A tyrosine in one of the target's loops faces the second helix of the binder, between a cluster of other aromatic and nonpolar side chains and a group of lysines. The target is a bacterial YdhG-like domain-containing protein, possibly just one domain of it, and the binder is a helical minibinder of 93 residues. The structures and binding effects below may look convincing, but all are computed and none is measured.

Target: MEAVKNVDAYIKKFPADIQERLRAIRTIIKNTAPDAKEMISYGMPAYKLNGKPLVYFAGYKNHIGFYATPNGHAAFQKELSAYKQGKGSVQFPLTEPLPSDLIKKIVVFRINDVTNK

Starting binder: GLIALVKRLIKQAKKVKKGGFETYEADTLIEELEMFLILLEMAQEYLENGGSDDYNPEDVLNALSPDHLAEFEEKKREAIALIKAFEEYEANQ

Folding the sequences together gives this model.
């Protein structure tokens, strides 16, 4: 299996409908955190700010996975309660629009969390 | 197992942070190791429980790919070095 080298290559491996969702969440993150470095970590799109993990996302069969560290998920537990959640993760089903404003708020929270440590 | 090792490294890195030693580096390693742990535990649940319609087997197996294990080995080396440095620091107080 060939490792993906960047987020563009990662997205291209998915069906077109999933690609659209991946591009949408990527755009939200990049607009919200323009100073974050985009990379691939553990095989998925990752964002680091000041050398620390900020957020990750991944495409799955029926959802987009979003990972904002335990701190990020705990801070928005009420708003995330409508979604299926794993340990330190949340699932945004492909049958619904991405919650763009919520994702933006979580990324803003993580920026503050990273810069104030 | 690997999950147990990652959990142990996280616990030890948390002790380094609590001790006030290289806290920015310790916190960074903790967060990176926690991400890998999330992926490992997802893969374990899939393998033990017969999977989920929400995940492809290929996505789960990628958590154990050579590239992911190599990335973990780098972070493991960093964590061990930090933990060892903290132990030496404490011994010299």
């Amino acid at each position: 299996m060939e490792a993906v080298k960047n987020v563009d290559a990662y997205i291209k491996k998915f069906p077109a409908d999933i690609q659209e969702r991946l591009r949408a969440i990527r755009t939200i993150i990049k607009n919200t955190a323009p100073d974050a470095k985009e990379m691939i970590s553990y095989g998925m799109p990752a964002y680091k700010l000041n050398g620390k993990p900020l957020v990750y996302f991944a495409g799955y069969k029926n959802h987009i996975g979003f990972y904002a560290t335990p701190n990020g998920h705990a801070a928005f537990q009420k708003e995330l309660s409508a979604y299926k959640q794993g340990k330190g993760s949340v699932q945004f089903p492909l049958t619904e629009p991405l919650p763009s404003d919520l994702i933006k708020k979580i990324v803003v929270f993580r920026i503050n969390d990273v810069t104030n440590k | 197992g690997l999950i147990a090792l990652v959990k142990r490294l996280i616990k030890q890195a948390k002790k380094v942070k609590k001790g006030g030693f290289e806290t920015y580096e310790a916190d960074t390693l903790i967060e990176e190791l926690e991400m890998f742990l999330i992926l490992l535990e997802m893969a374990q649940e899939y393998l033990e429980n017969g999977g989920s319609d929400d995940y492809n087997p290929e996505d789960v197996l990628n958590a154990l790919s050579p590239d992911h294990l190599a990335e973990f080995e780098e972070k493991k080396r960093e964590a061990i070095a930090l933990i060892k440095a903290f132990e030496e620091y404490e011994a010299n107080q």

That tyrosine is the target's Tyr42. Every swap is in the binder, and each mutant is built on the running best and compared with it.

Predicted binding by the Glu34Leu mutant trails that of the starting design, so far the running best. Glu34, in helix 2, only grazes the target's Pro70, and the leucine version yields no reliable pose. So faint a contact does not explain the loss.

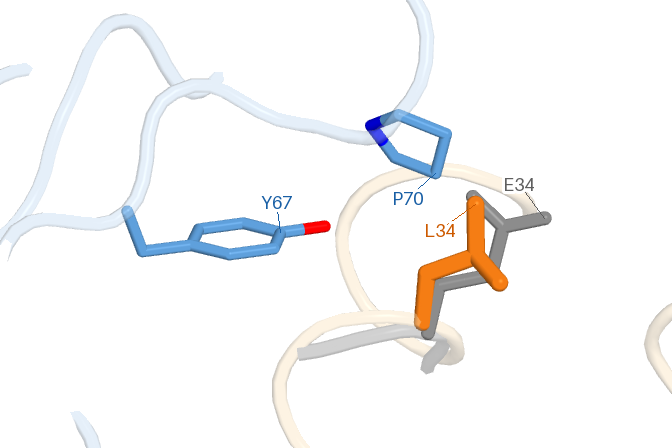
Glu34Leu near the target's Tyr67 and Pro70, with the old side chain gray, the new one orange and target residues blue. Throughout, dashed lines are the polar contacts of just the one model drawn; the description keeps to bonds found in a majority of the models.

Introduced into the running best, Met42Glu produces a predicted gain in binding. The helix 2 methionine just brushes the target's Tyr60, whereas glutamate hydrogen-bonds to the target's Ser89. The binder's Met35 also picks up the target's Tyr42, although its Asp54 loses a salt bridge to the target's Lys84. A carboxylate that reaches a hydroxyl probably offers more than an underused nonpolar side chain. This mutant becomes the running best.

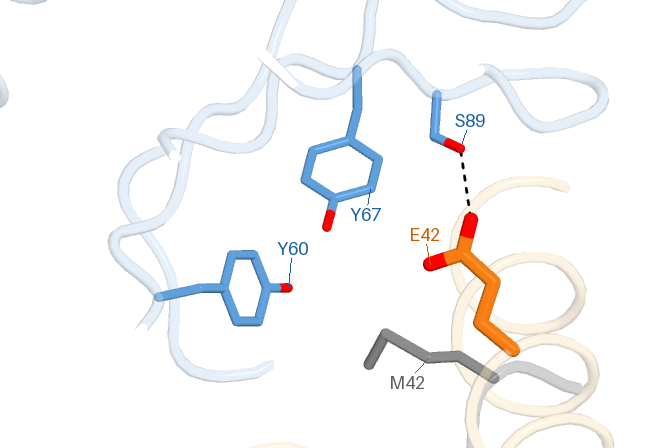
Met42Glu with the target's Tyr60, Tyr67 and Ser89.

The Glu34Phe/Ile38Met/Glu42Asp mutant, set against the running best, is a weaker binder in the model. Phe34 rests on the target's Pro70, but Met38 keeps only Gly88 of the target's Tyr67 and Gly88 pair, and Asp42 holds no lasting contact. Aspartate may be too short to reach the target's Ser89, though these helix 2 swaps cannot be judged separately.

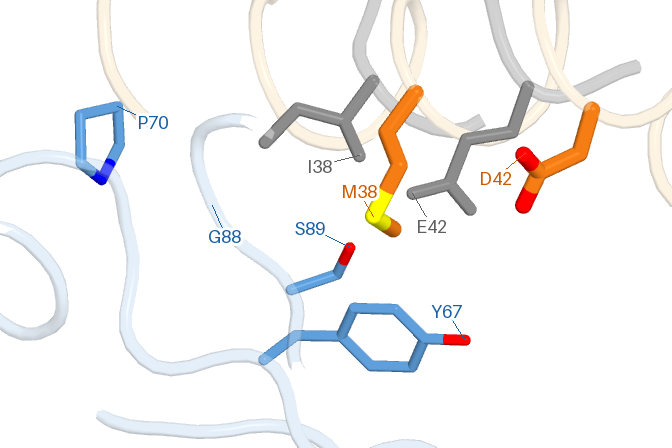
Ile38Met and Glu42Asp with the target's Tyr67, Pro70, Gly88 and Ser89.

If Tyr24Ile is introduced, binding is expected to weaken. Tyr24, in helix 2, lies against the target's Lys52 and hydrogen-bonds to the backbone of its Asn50. Isoleucine hardly reaches the lysine, and the binder's Thr28 loses its hydrogen bond to Lys52 too. The returning salt bridge from Asp54 to the target's Lys84 apparently cannot replace the tyrosine's ring and hydroxyl.

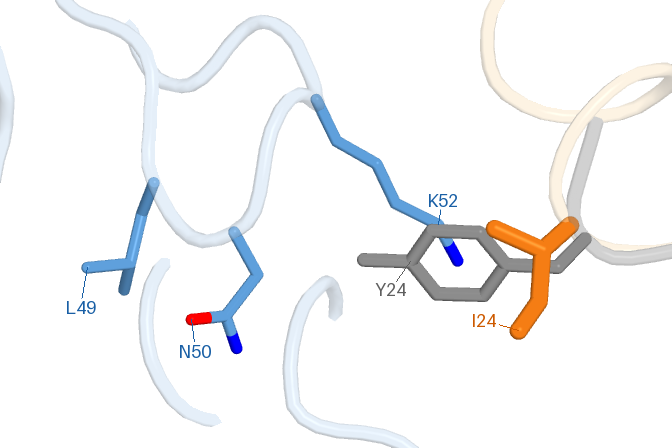
Tyr24Ile with the target's Leu49, Asn50 and Lys52.

The Glu32Lys/Ile38Val/Tyr55Ile mutant is predicted to associate far less readily than the running best. Beforehand, Glu32 pairs with the target's Lys48 and touches its Pro53, Ile38 sits on its Tyr67 and Gly88, and the loop residue Tyr55 has no stable contact in this model. No dependable pose emerges afterwards. Placing lysine opposite lysine is an obvious suspect, but the other swaps may contribute.

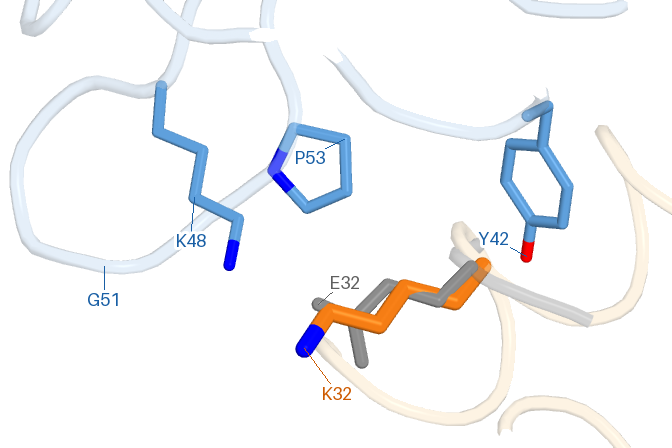
Glu32Lys with the target's Tyr42, Lys48, Gly51 and Pro53.

Modelled binding by the Ala63Glu mutant resembles that of the running best. Neither side chain at this helix 3 position stays in touch with the target, so the added charge presumably has nothing to act on. The alanine stays.

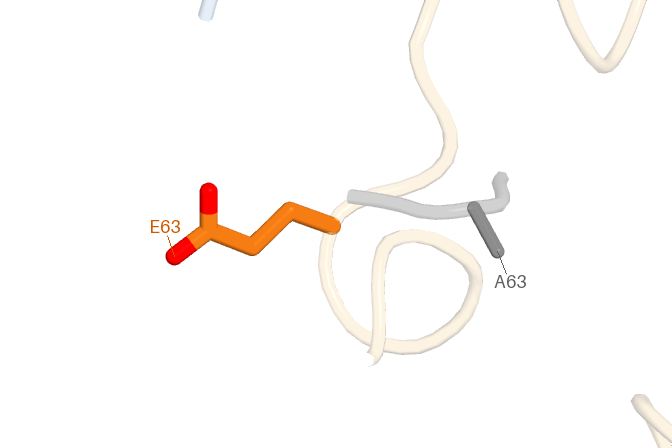
Ala63Glu, with the old binder laid onto the new pose and no target residue close enough to draw.

Put into the running best, Leu39Tyr produces a computed loss in binding. Leu39, in helix 2, nestles against the target's Tyr42 and Met44. Tyrosine retains only Met44, and the binder's Met35 also comes away from Tyr42. The larger, rigid ring probably fits this nonpolar patch poorly and disturbs its neighbor.

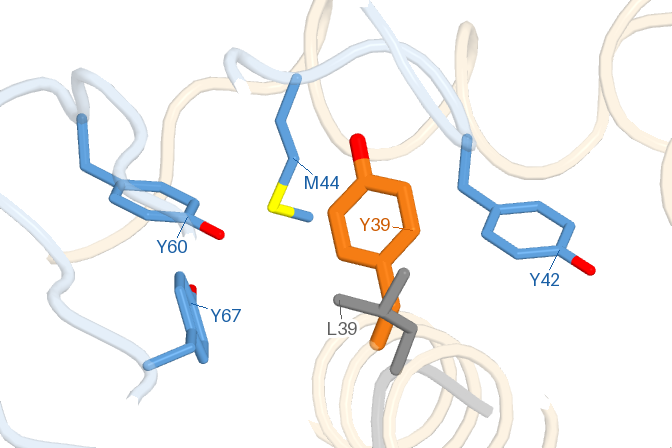
Leu39Tyr with the target's Tyr42, Met44, Tyr60 and Tyr67.

The Asp54Asn mutant, compared with the running best, is predicted to be an equivalent binder. This loop position trades a hydrogen bond to the target's Asn62 for packing against its Lys84. The negative charge seems dispensable, but with nothing gained, aspartate is kept.

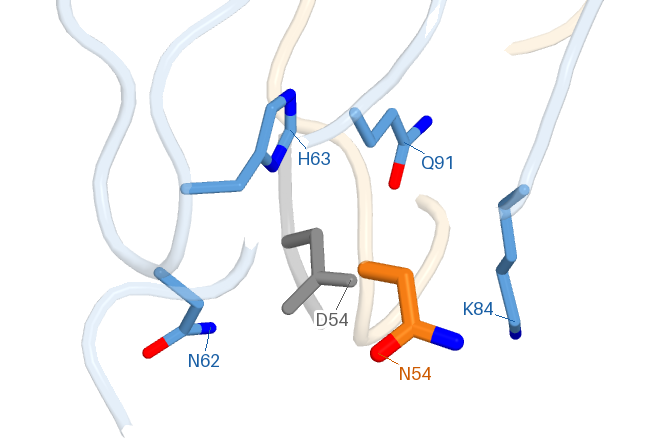
Asp54Asn with the target's Asn62, His63, Lys84 and Gln91.

If His68Gly is introduced, binding is predicted to improve. His68, in helix 4, leans on the target's Tyr42 and Gly43 and hydrogen-bonds to the Gly43 backbone. Glycine scarcely meets Tyr42, but the binder's own Asn62, in helix 3, now bonds to that backbone. Removing the ring may let helix 3 settle against the target's loop, so a side chain that makes contacts can still be worth losing. This is the new running best.

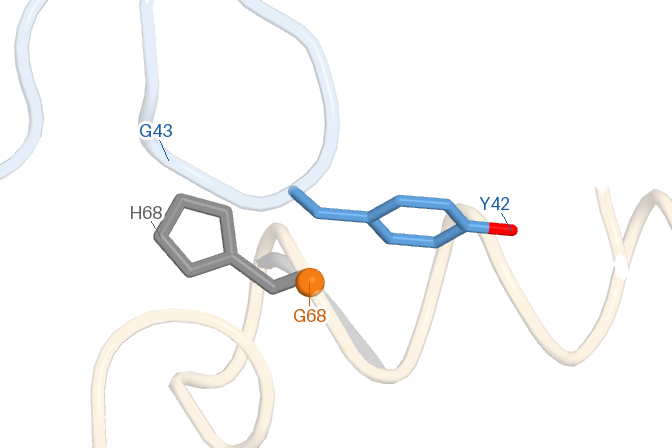
His68Gly with the target's Tyr42 and Gly43.

In the model, the Asp53Pro/Tyr55Val/Glu71Gln mutant associates much less readily than the running best. Pro53 preserves the binder's backbone hydrogen bond to the target's Asn62. Tyr55, however, is by now lying on the target's Tyr60 and His63 and bonding to its Gln91, and valine leaves only a glancing touch on His63. Gln71, in helix 4, keeps the glutamate's hydrogen bonds to the target's Ser41 and Tyr42 backbone but packs less. The missing tyrosine is the most visible change, though proline's stiffness or the lost charges could matter too.

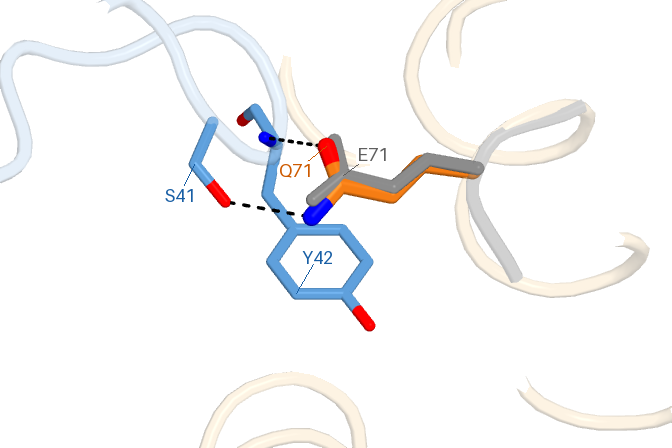
Glu71Gln with the target's Ser41 and Tyr42.

Predicted binding by the Met35Ile/Asp53Glu/Val60Ile mutant surpasses that of the running best. Ile35 covers the same target residues as methionine: Tyr42, Met44, Tyr56 and Tyr67. Glu53 keeps the backbone bond to the target's Asn62, and Ile60, in helix 3, just reaches the target's Tyr60, where valine had no consistent contact. The binder's Glu32 loses a backbone bond to Tyr42. These small shifts do not clearly explain the gain or single out a swap, and all three carry forward into the running best.

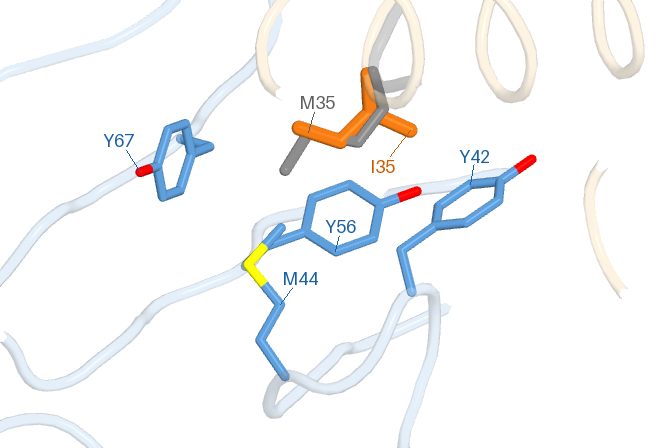
Met35Ile with the target's Tyr42, Met44, Tyr56 and Tyr67.

Added to the running best, Asp27Lys/Glu31Lys/Glu71Val produces a large predicted loss in binding. In helix 2, Asp27 and Glu31 both form salt bridges to the target's Lys52 and Lys117, and Glu31 also to its Arg110. Glu71 bonds to the target's Ser41 and Tyr42 backbone. The mutant has no trustworthy pose. Repulsion from the basic patch is a likely cause, although valine also cannot make Glu71's side-chain hydrogen bonds.

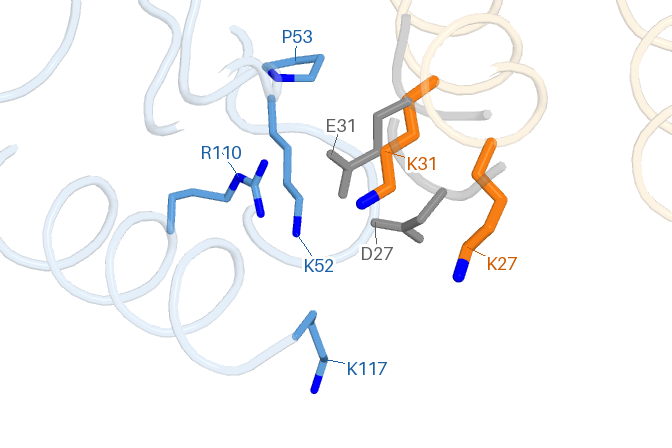
Glu31Lys and Asp27Lys with the target's Lys52, Pro53, Arg110 and Lys117.

The Glu34Arg/Phe36Leu/Ile60Gln mutant, set against the running best, is computed to be a far weaker binder. Arg34 gives up the faint contact with the target's Pro70, Leu36 still meets its Tyr42, and Gln60 still skims its Tyr60. The bigger change is at the binder's Ile35, which leaves the target's Tyr42, Met44 and Tyr67 and meets Thr69. That suggests helix 2 has shifted, though which swap moves it is unclear.

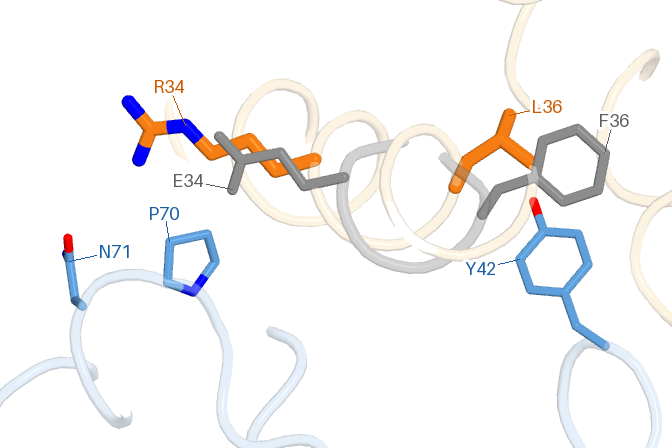
Phe36Leu and Glu34Arg with the target's Tyr42, Pro70 and Asn71.

If Phe36Met is introduced, binding is expected to weaken sharply. Both side chains lie against the target's Tyr42, but contacts disappear elsewhere: the binder's Ile38 leaves the target's Pro70, Leu39 leaves its Tyr67, and Asp54 loses a backbone bond to its Lys61. The flat phenyl ring may seat helix 2 in a way that flexible methionine cannot, which would also fit the previous mutant with leucine here.

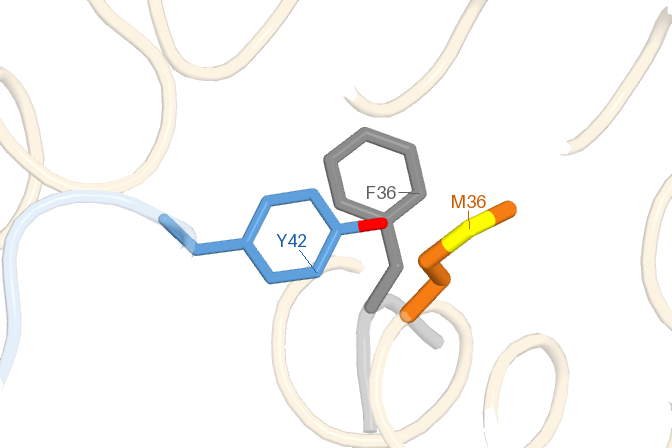
Phe36Met with the target's Tyr42.

The Ile35Thr/Asn62Gln/Glu71Gln mutant is modelled as associating far less readily than the running best. Smaller, polar Thr35 retains only Tyr56 of the target's nonpolar cluster. Gln62 still touches the target's Gly43 but lacks asparagine's bond to its backbone, while Gln71 reproduces the glutamate's contacts. The changes at 35 and 62 look the likelier causes, but the lost charge at 71 is not cleared.

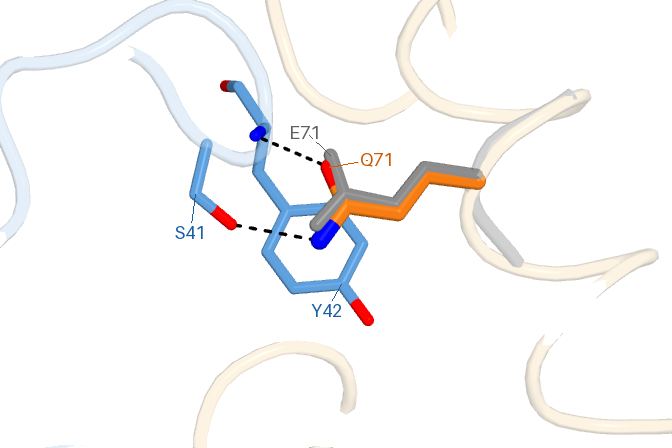
Glu71Gln beside the target's Ser41 and Tyr42.

Predicted binding by the Tyr24Phe/Glu32Tyr/Leu39Ile mutant falls far behind that of the running best. Phe24 stays on the target's Lys52 but has no hydroxyl for its Asn50 backbone. Tyr32 keeps the target's Pro53 and gains a backbone bond to its Tyr42, but forfeits the Lys48 salt bridge. Ile39 loses the target's Tyr67, and the binder's Ile35 slips off Met44. Several modest losses along helix 2 may be adding up.

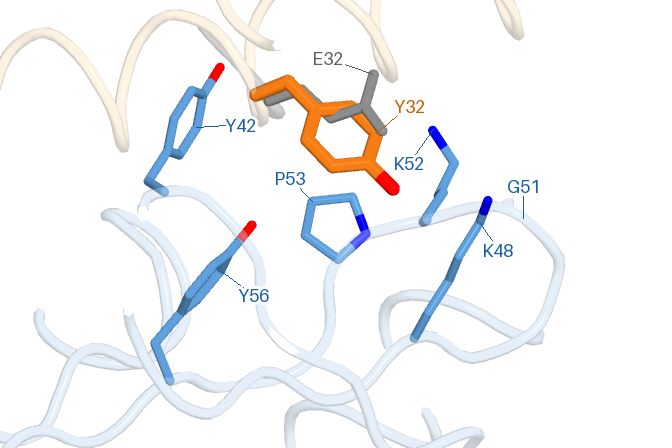
Glu32Tyr with the target's Tyr42, Lys48, Gly51, Lys52, Pro53 and Tyr56.

Introduced into the running best, Thr28Tyr produces a large loss in computed binding. Thr28, in helix 2, both tucks against the target's Lys52 and hydrogen-bonds to it. Tyrosine does neither and only brushes the target's Gly51 and Pro53. Its hydroxyl probably sits too far from the helix to do threonine's job.

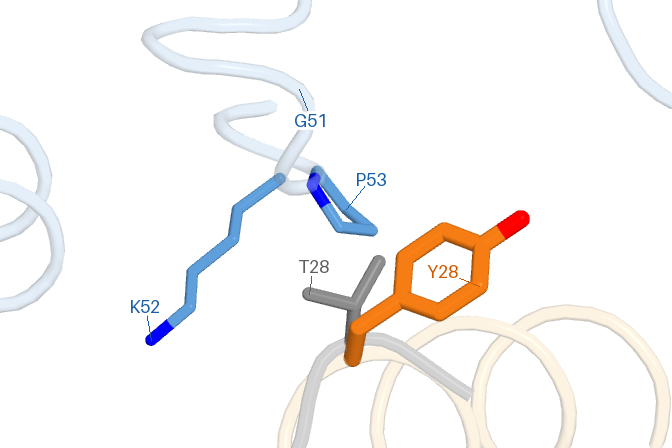
Thr28Tyr with the target's Gly51, Lys52 and Pro53.

The best design overall carries Met35Ile/Met42Glu/Asp53Glu/Val60Ile/His68Gly. It is predicted to bind far better than the start, with a confidently modelled interface.

Final binder: GLIALVKRLIKQAKKVKKGGFETYEADTLIEELEIFLILLEEAQEYLENGGSEDYNPEDILNALSPDGLAEFEEKKREAIALIKAFEEYEANQ

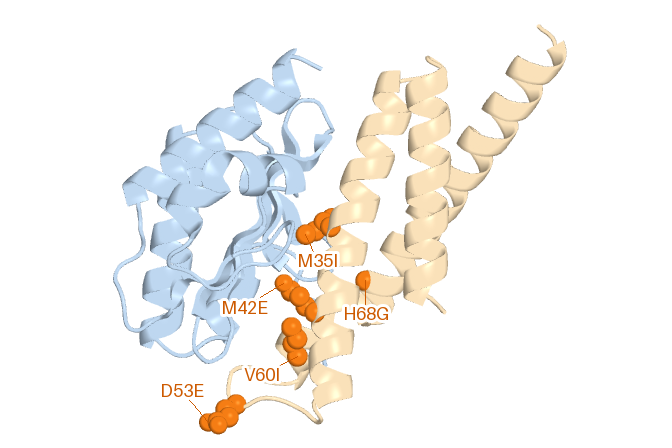
The whole final complex, with the target pale blue, the binder pale orange and side chains that differ from the start as orange spheres.

For this target, the predictions favor a helix with a nonpolar middle and polar ends. The binder's Ile35, Ile38 and Leu39 supply aliphatic cover for the cluster around the target's Met44 and Tyr67, while Phe36 sets a ring against its Tyr42. At one end, acidic Asp27, Glu31 and Glu32 face the target's Lys48, Lys52, Arg110 and Lys117, with Tyr24 and a small hydroxyl side chain at 28 holding Lys52. At the other, glutamate at 42 reaches the target's Ser89 and, in the final model, its Tyr67.

Beyond that helix, the models favor glycine at binder position 68, with Asn62 bonding to the target's Gly43 backbone. Tyr55 and Glu71 look worth keeping, though neither is tested alone, while positions 54 and 63 tolerate the swaps tried. The predictions argue against tyrosine at 28 or 39, isoleucine at 24, leucine at 34 and methionine at 36. From combined swaps only, they also discourage a small polar residue at 35 and positive charge opposite the target's basic patch.